# Changing an antibody Fv against a bacterial plasmid stabilization protein

The target, a bacterial plasmid stabilization protein: MNYAARWQLVVDRDVHKTLQRFPKKDADRILSAIAEMATNPYSGDVSKMRGEREVWRRRVGPYRIFYEVLLPQRTVHIFRLVRRTSTTY

The starting Fv, with VH and VL each numbered sequentially: VH: QVQLVQSGAEVKKPGASVKVSCKASGYTDKLARYNWMRQAPGQGLEWMGWIEVLGGTTKYADKFQGRVTFTLDTSISTAYMELSRLRSDDTAVYYCARTDGGSPEIKYWGQGTLVTVSS VL: DVVMTQSPLSLPVTLGQPASISCRSSQSLVVTISLTLLHWYLQKPGQSPQLLIYKASNRASGVPDRFSGSGSGTDFTLKISRVEAEDVGVYYCMQNYGVTSTFGQGTKLEIK

The predicted pose of the binder on its target:
């Protein structure tokens, strides 16, 4: 039941701009992962980041979505999106 | 830019329903939310709820829960608000408004739709 | 729900003078380092509302720099450094702290 688990999604402008630059197929996969966060921000291939805040990372192929889970506000704040790059060393 | 164009004014009797449409021009943003507000004559803005484009999930203000339904037709970039069991105090201008992508603020507003409920 | 209280509700101002509008929330709207969920709107006579300030202090595109927003926690202020005739209308603060949203009662700004 989506209304019982509903989270407000707040996506930073930089994340939105980054999504627009990715290939359409990849952007659609990332958008599907973001949609799942509105229902359950803890599902999927996720890791909690070290620190005092509820900061999480979700993997989607070569991409990493970074977000905060704000429980009192029932809000998922997506603040960073990167494509994992190869190490050249 | 996004422009929102709403359906025309409506006159309804108590107990009827009204469905207001809100068509977005051109640009599609899957991260956006459509918010619905109303404003009774001479009164302030009242938030009714939102529908999220990504996944179609809704949240309704408690006052309207059970009487209001939001839907989307993404093929024609149109959001709908249906309010049932109308009362005279539902007379208001109804606004749709859209966020700027996934940002929290409501940025783009429709022109408003006057709904008059009279016996 | 979060209650938003605006003050004053009526604000007559002489052209060229500063104006200040207060908005108080029943709960803190500062939720994290970059996310303050308080926004300001202007509804000019006969028009739909328009966004002025978002996330407490950010001017929306095309909004003159005579408008500024400030505040933190539960207390927020919209300032107009020099009121112009085009600034007439009703000002609303709005919160979307959680999944629900609430507007203040509105402040009607008029030229006296």
């Amino acid at each position: 039941m989506n209304y019982a688990a509903r989270w407000q999604l707040v996506v930073d402008r930089d994340v939105h701009k980054t999504l627009q630059r990715f290939p359409k197929k990849d952007a659609d996969r990332i958008l599907s992962a973001i949609a799942e966060m509105a229902t359950n921000p803890y599902s999927g291939d996720v890791s909690k980041m070290r620190g005092e805040r509820e900061v999480w990372r979700r993997r989607v192929g070569p991409y990493r979505i970074f977000y905060e889970v704000l429980l009192p506000q029932r809000t998922v704040h997506i603040f960073r999106l990167v494509r994992r790059t190869s190490t050249t060393y | 830019q996004v422009q929102l164009v709403q359906s025309g004014a409506e006159v309804k009797k108590p107990g009827a329903s009204v469905k207001v449409s809100c068509k977005a021009s051109g640009y599609t943003d899957k991260l956006a939310r459509y918010n619905w507000m109303r404003q009774a004559p001479g009164q302030g803005l009242e938030w009714m709820g939102w529908i999220e484009v990504l996944g179609g999930t809704t949240k309704y203000a408690d006052k309207f829960q059970g009487r209001v339904t939001f839907t989307l037709d993404t093929s024609i970039s149109t959001a709908y608000m249906e309010l049932s069991r109308l009362r005279s105090d539902d007379t208001a201008v109804y606004y749709c408004a859209r966020t700027d992508g996934g940002s929290p603020e409501i940025k783009y507003w429709g022109q408003g739709t006057l709904v008059t409920v009279s016996s | 729900d979060v209650v938003m209280t605006q003050s004053p509700l009526s604000l007559p101002v002489t052209l060229g003078q500063p104006a200040s509008i207060s908005c108080r929330s029943s709960q803190s709207l500062v939720v994290t380092i970059s996310l303050t969920l308080l926004h300001w709107y202007l509804q000019k006579p006969g028009q739909s509302p328009q966004l002025l300030i978002y996330k407490a202090s950010n001017r929306a595109s095309g909004v003159p720099d005579r408008f500024s927003g400030s505040g933190s926690g539960t207390d927020f202020t919209l300032k107009i450094s020099r009121v112009e005739a085009e600034d007439v209308g009703v000002y609303y603060c709005m919160q979307n702290y959680g999944v629900t949203s609430t507007f203040g009662q509105g402040t009607k700004l008029e030229i006296k």

Every structure and effect described here is a computational prediction, and none has been confirmed by experiment.

## The light-chain loops and their heavy-chain neighbours

Problem: Does VL p.Val31Leu + VL p.Tyr97Leu impair binding to the target?

Solution: No, predicted binding improves, and this variant becomes the reference. In CDR-L1, the longer VL Leu31 keeps target Leu70 and Gln73 and reaches Thr75. In CDR-L3, VL Leu97 still rests against target Gln73 but loses the tyrosine's hydrogen bond. Either change could supply the gain.

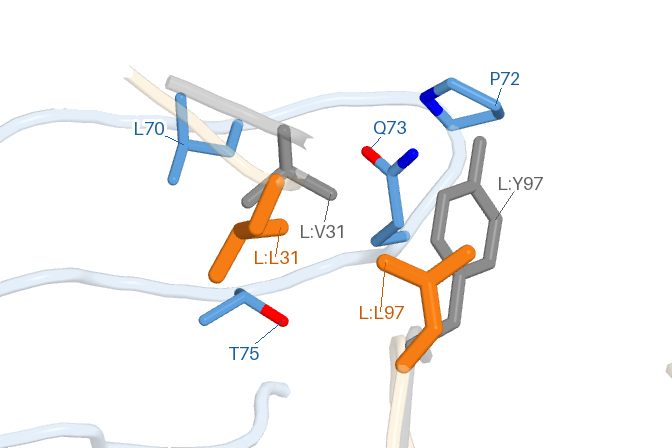
VL p.Val31Leu + VL p.Tyr97Leu near target Leu70, Gln73 and Thr75, with old side chains gray, new ones orange and target residues blue. Throughout, dashed lines are the polar contacts of just the one model drawn; the text counts only contacts that most of the models share.

Problem: Is VH p.Glu52Pro + VH p.Glu105Trp likely to hurt the interaction?

Solution: Yes, it is predicted to hurt, so the reference stays. Proline gives up the CDR-H2 glutamate's packing against target Leu9 and may strain the backbone. In CDR-H3, tryptophan finds no stable partner where glutamate grazed target Arg13.

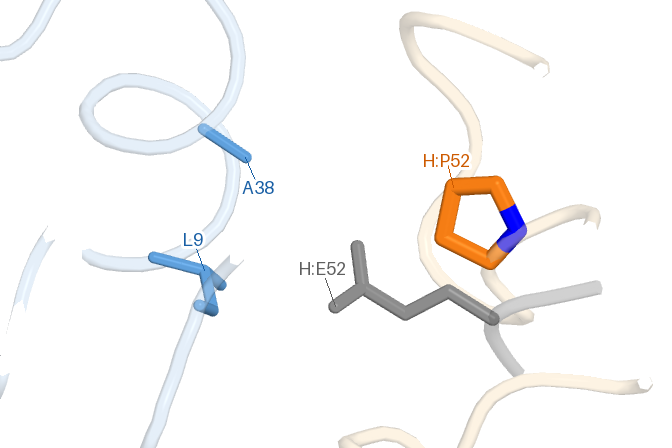
VH p.Glu52Pro beside target Leu9 and Ala38.

Problem: State whether VH p.Glu105Ile + VL p.Thr32Asn is favourable or unfavourable for binding.

Solution: Unfavourable in the model, and not kept. VL Asn32 hydrogen-bonds to target Glu68 and His77 but loses threonine's packing against Glu68 and Leu70. VH Ile105 makes no lasting contact. An added hydrogen bond does not guarantee a gain.

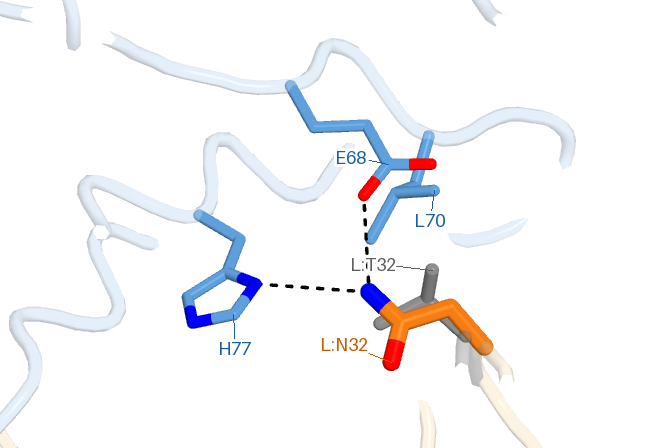
VL p.Thr32Asn among target Glu68, Leu70 and His77.

Problem: Does VH p.Asp100Ser + VL p.Val99Leu impair binding?

Solution: No, modelled binding improves, and both changes enter the reference. VL Leu99 settles against target Trp7 and Gln8, where valine only skimmed the surface, and VH Arg33 also engages target Gln8. The added contact may outweigh the lost salt bridge between VH Asp100 and target Arg13.

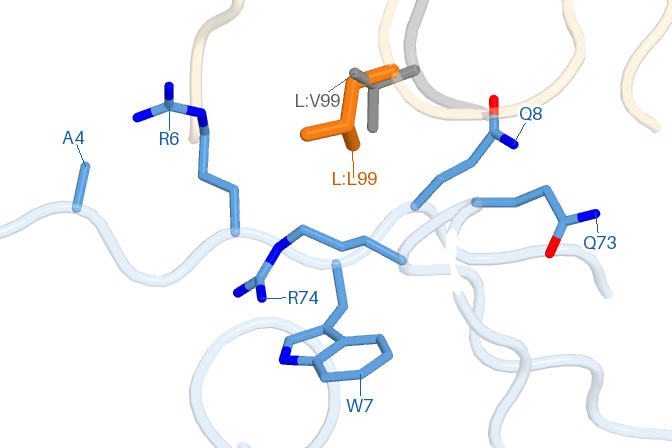
VL p.Val99Leu near target Arg6, Trp7, Gln8 and Arg74.

## Around target His77 and Leu70

Problem: Could you say whether VH p.Leu31Ile + VH p.Glu52Asp + VL p.Leu35Asp is likely to hurt?

Solution: No, the predicted interaction stays about the same, and the reference stands. VH Ile31 preserves packing with target Val11 and Leu31, while the shorter VH Asp52 scarcely reaches target Leu9. VL Asp35 leaves target His77 and sits near the like-charged Asp12. The contacts do not explain why this costs so little.

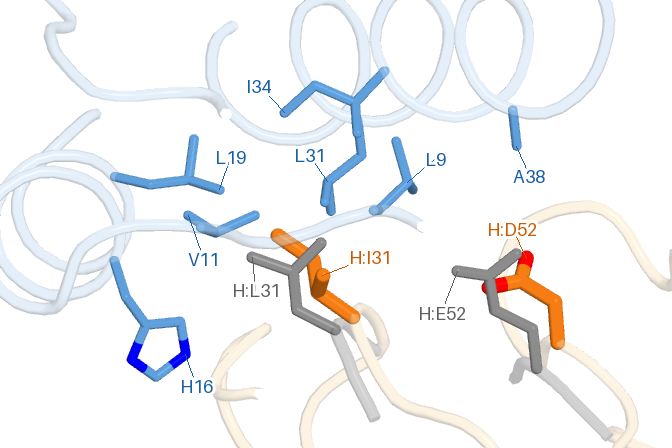
VH p.Leu31Ile + VH p.Glu52Asp near target Leu9, Val11 and Leu31.

Problem: Is VH p.Gly55Thr + VL p.Leu35Ile favourable or unfavourable?

Solution: Neither; it looks neutral in the prediction and is set aside. VH Thr55 adds contact with target Ala35, and VL Ile35 lies against target His77 as the similarly sized leucine does.

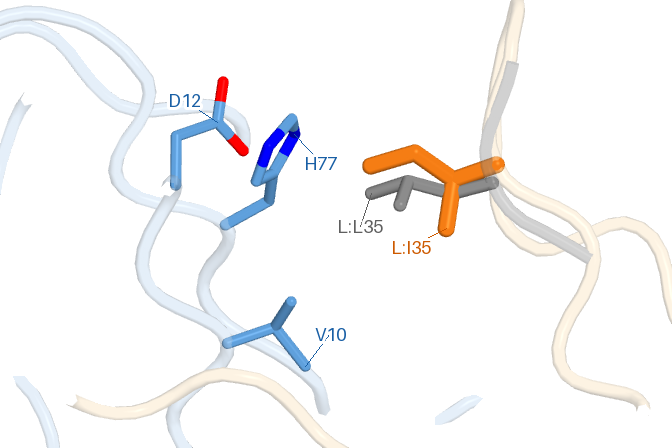
VL p.Leu35Ile beside target Val10, Asp12 and His77.

Problem: Does VL p.Leu31Val + VL p.Thr32Ser impair binding?

Solution: No; computed binding is left intact, and the reference is unchanged. VL Val31 now reaches the same partners as leucine, including target Thr75, so extra length seems unnecessary. VL Ser32 trades the hydrogen bond to target Glu68 for packing against Leu70.

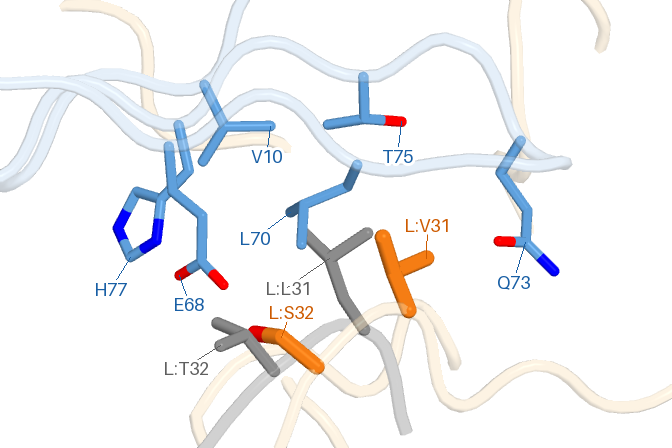
VL p.Leu31Val + VL p.Thr32Ser near target Glu68, Leu70, Gln73 and Thr75.

Problem: Would VH p.Thr58Val + VL p.Ile33Leu + VL p.Leu35Val hurt the interaction?

Solution: Yes, it is expected to, and the variant is dropped. VH position 58 loses its backbone hydrogen bond to target Arg6, perhaps through a local shift. VL Leu33 loses a faint contact with target Arg53, and the shorter VL Val35 only brushes target His77. That last loss is a doubtful explanation alone, since the aspartate variant tolerates it.

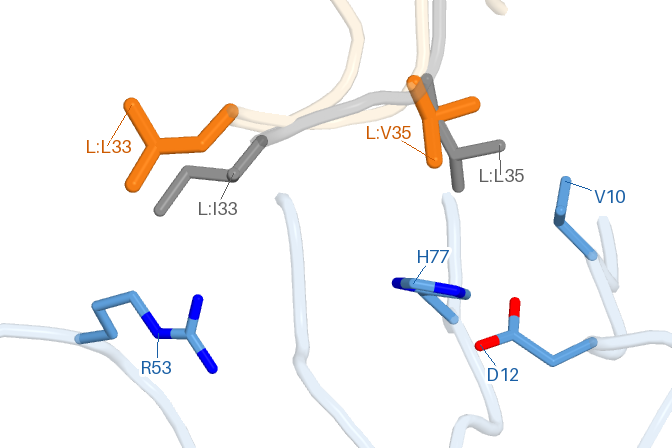
VL p.Ile33Leu + VL p.Leu35Val near target Arg53 and His77.

## The heavy-chain loops along the target's Gln8 to Val11 strand

Problem: State whether VH p.Ser103Glu + VL p.Leu31Val is favourable or unfavourable.

Solution: Neither; it is modelled as neutral and is not adopted. Where serine only grazed target Val11, VH Glu103 hydrogen-bonds to the target backbone at Val11 and Arg13 and lies against Asp12 and Arg13. Repulsion from target Asp12 may cancel those gains. VL Val31 again keeps leucine's partners.

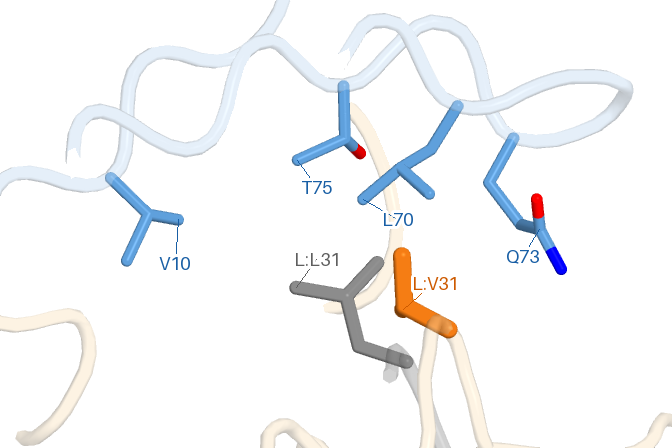
VL p.Leu31Val beside target Leu70, Gln73 and Thr75.

Problem: Does VH p.Arg33Met + VH p.Gly102Tyr impair binding?

Solution: Yes, predicted binding is impaired, so the reference holds. VH Met33 loses arginine's hydrogen bond and packing with target Gln8. VH Tyr102 keeps the backbone bond to target Val11 and presses against Leu9, Val11 and Ile34. However, VH Leu31 loses target Val11 and VH Leu54 loses target Ile34, suggesting that the ring displaces existing packing.

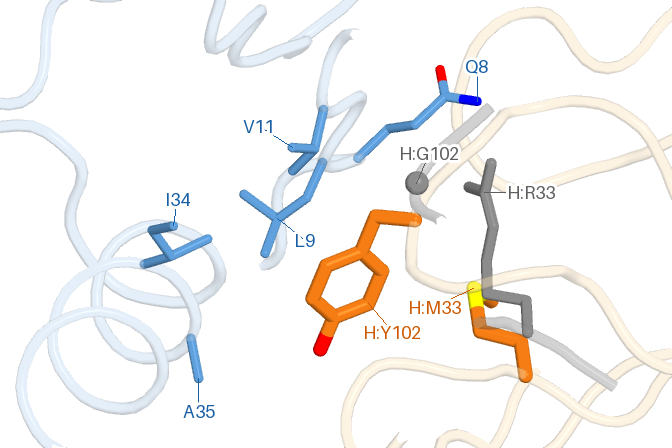
VH p.Arg33Met + VH p.Gly102Tyr near target Gln8, Leu9, Val11 and Ile34.

Problem: Is VH p.Glu52Gln + VL p.Leu31Asn likely to hurt?

Solution: No, the computed interaction stays much the same, and neither change is kept. VH Gln52, whose amide can donate hydrogen bonds, engages the target backbone at Trp7 and Leu9. The polar VL Asn31 retains target Gln73 but loses Leu70 and Thr75. The effects may offset each other.

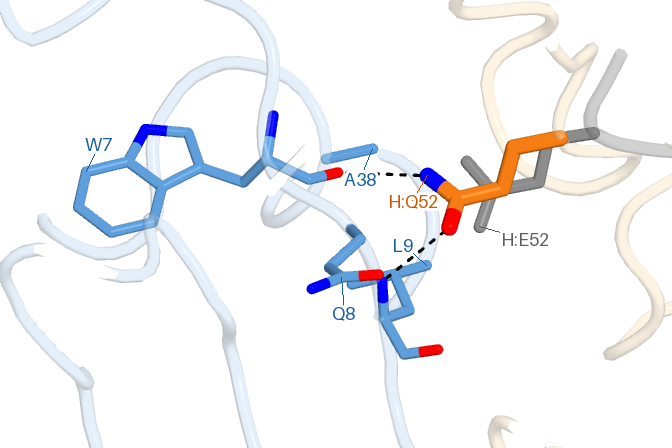
VH p.Glu52Gln beside target Trp7, Gln8 and Leu9.

Problem: Is VH p.Pro104Glu + VL p.Thr32Asp favourable or unfavourable?

Solution: Strongly unfavourable by prediction, and discarded. The variant cannot be placed reliably on the target, so its contacts are unknown. In the reference, VH Pro104 rests on target Val10 and VL Thr32 hydrogen-bonds to target Glu68. A looser CDR-H3 and repulsion between acids are both plausible causes.

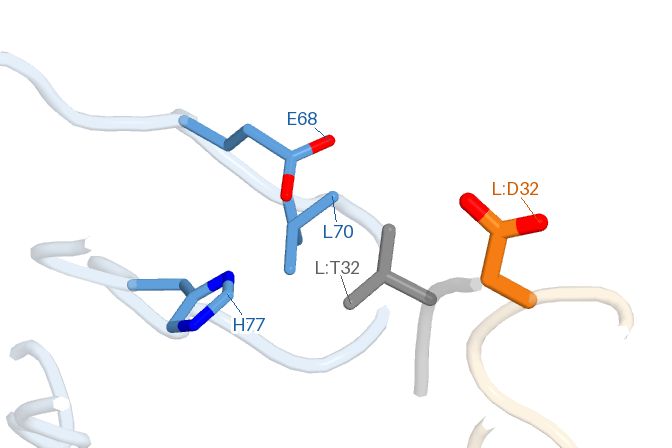
VL p.Thr32Asp laid onto the reference pose, near target Glu68, Leu70 and His77.

Problem: Does VH p.Lys30Tyr + VH p.Arg33Gln + VH p.Glu52Leu impair binding?

Solution: No, predicted binding improves, making this the reference. In CDR-H1, VH Tyr30 stays against target Leu31 without lysine's salt bridge to Asp28, and VH Gln33 lets go of target Gln8. VH Leu52 gives target Leu9 a nonpolar partner. Nearby, VH Trp50 gains target Ala5, and VH Thr57 moves from target Arg6 to Tyr3 and Ala5. Burying fewer charges may help, though no single change can take the credit.

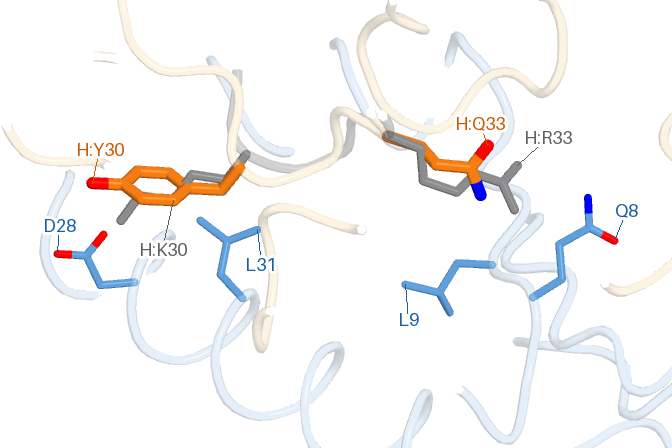
VH p.Lys30Tyr + VH p.Arg33Gln near target Gln8, Leu9, Asp28 and Leu31.

## CDR-H3 and the surrounding loops

Problem: Could you say whether VH p.Pro104Phe + VL p.Thr32Val is likely to hurt?

Solution: Yes, it is predicted to hurt badly, and the reference stays. No dependable bound arrangement emerges. Phenylalanine may be too bulky for proline's place against target Val10, while valine lacks the hydroxyl that threonine can offer target Glu68.

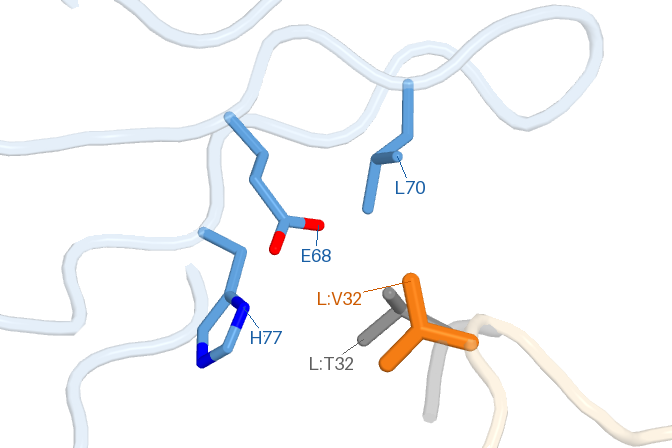
VL p.Thr32Val laid onto the reference pose, beside target Glu68, Leu70 and His77.

Problem: State whether VH p.Trp50Tyr + VH p.Gly102Leu + VL p.Leu35Ser is favourable or unfavourable.

Solution: Strongly unfavourable in the model, and not kept. The Fv shifts, with VH Tyr50 losing target Ala5 and VL Ser35 losing target His77. VH Leu102 keeps the backbone bond and leans on target Val11, but VH Leu31 and VH Leu54 again lose target Val11 and Ile34, respectively. This repetition suggests crowding when the glycine is replaced.

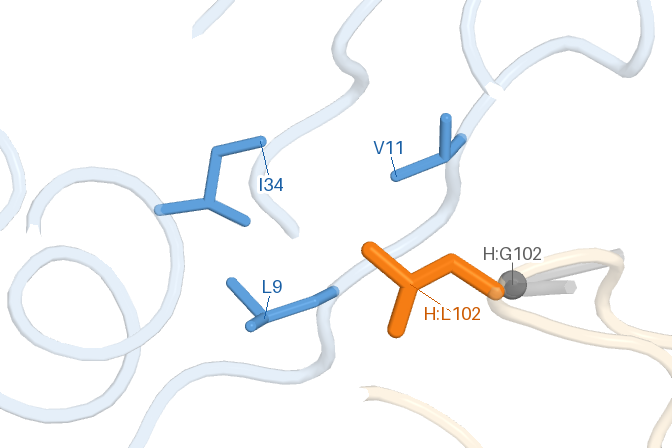
VH p.Gly102Leu among target Leu9, Val11 and Ile34.

Problem: Does VH p.Gly56His + VL p.Asn96Ser impair binding?

Solution: No; modelled binding is left intact, and the reference is retained. VH His56, like glycine, only skims target Asn2 and Tyr3. VL Ser96 keeps the hydrogen bond to target Gln8, which uses the binder's backbone. VH Pro104 loses its packing with target Val10 at no evident cost.

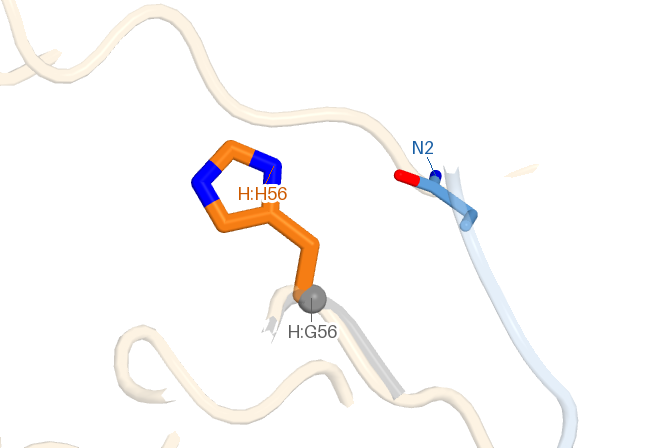
VH p.Gly56His beside target Asn2.

## What this target wants from a binder

The best design carries VH p.Lys30Tyr + VH p.Arg33Gln + VH p.Glu52Leu + VH p.Asp100Ser + VL p.Val31Leu + VL p.Tyr97Leu + VL p.Val99Leu. It is predicted to bind far better than the start, with a confidently modelled interface.

Its sequence: VH: QVQLVQSGAEVKKPGASVKVSCKASGYTDYLAQYNWMRQAPGQGLEWMGWILVLGGTTKYADKFQGRVTFTLDTSISTAYMELSRLRSDDTAVYYCARTSGGSPEIKYWGQGTLVTVSS VL: DVVMTQSPLSLPVTLGQPASISCRSSQSLVLTISLTLLHWYLQKPGQSPQLLIYKASNRASGVPDRFSGSGSGTDFTLKISRVEAEDVGVYYCMQNLGLTSTFGQGTKLEIK

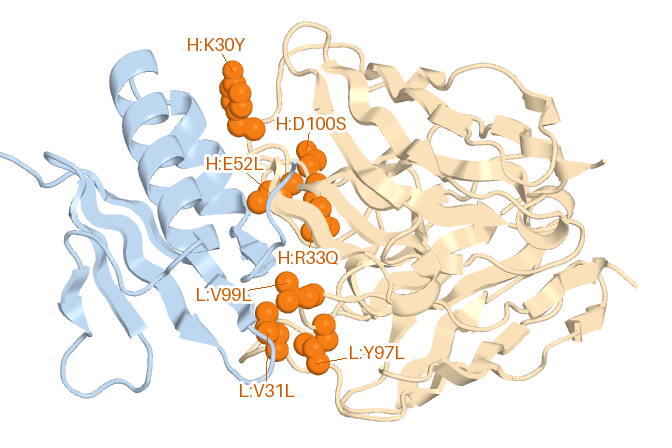
The whole final complex, with the target pale blue, the binder pale orange and side chains that differ from the start as orange spheres.

The predictions favour nonpolar packing over preserving every salt bridge. VH Tyr30, Leu31, Leu52 and Leu54 cover the target patch formed by Leu9, Val11, Leu31, Ile34 and Ala35. VL Leu31 and Leu97 meet the target around Gln73, while VL Leu99 reaches target Trp7 and Gln8. VL position 31 is fairly forgiving, with valine and asparagine both appearing in neutral variants.

Backbone hydrogen bonds accompany this packing: VH Gly102 to target Val11, VH Thr58 to target Tyr3 and Ala5, and VL Asn96 and Gly98 to target Gln8.

The predictions also favour glycine at VH 102, a small hydroxyl side chain at VL 32, and proline at VH 104, perhaps more for loop shape than for contact. They argue against bulk at VH 102, proline at VH 52, large nonpolar replacements for VH Glu105 and, especially, replacing VH Pro104 and VL Thr32 together. Because every variant combines changes, each single-position preference remains an inference.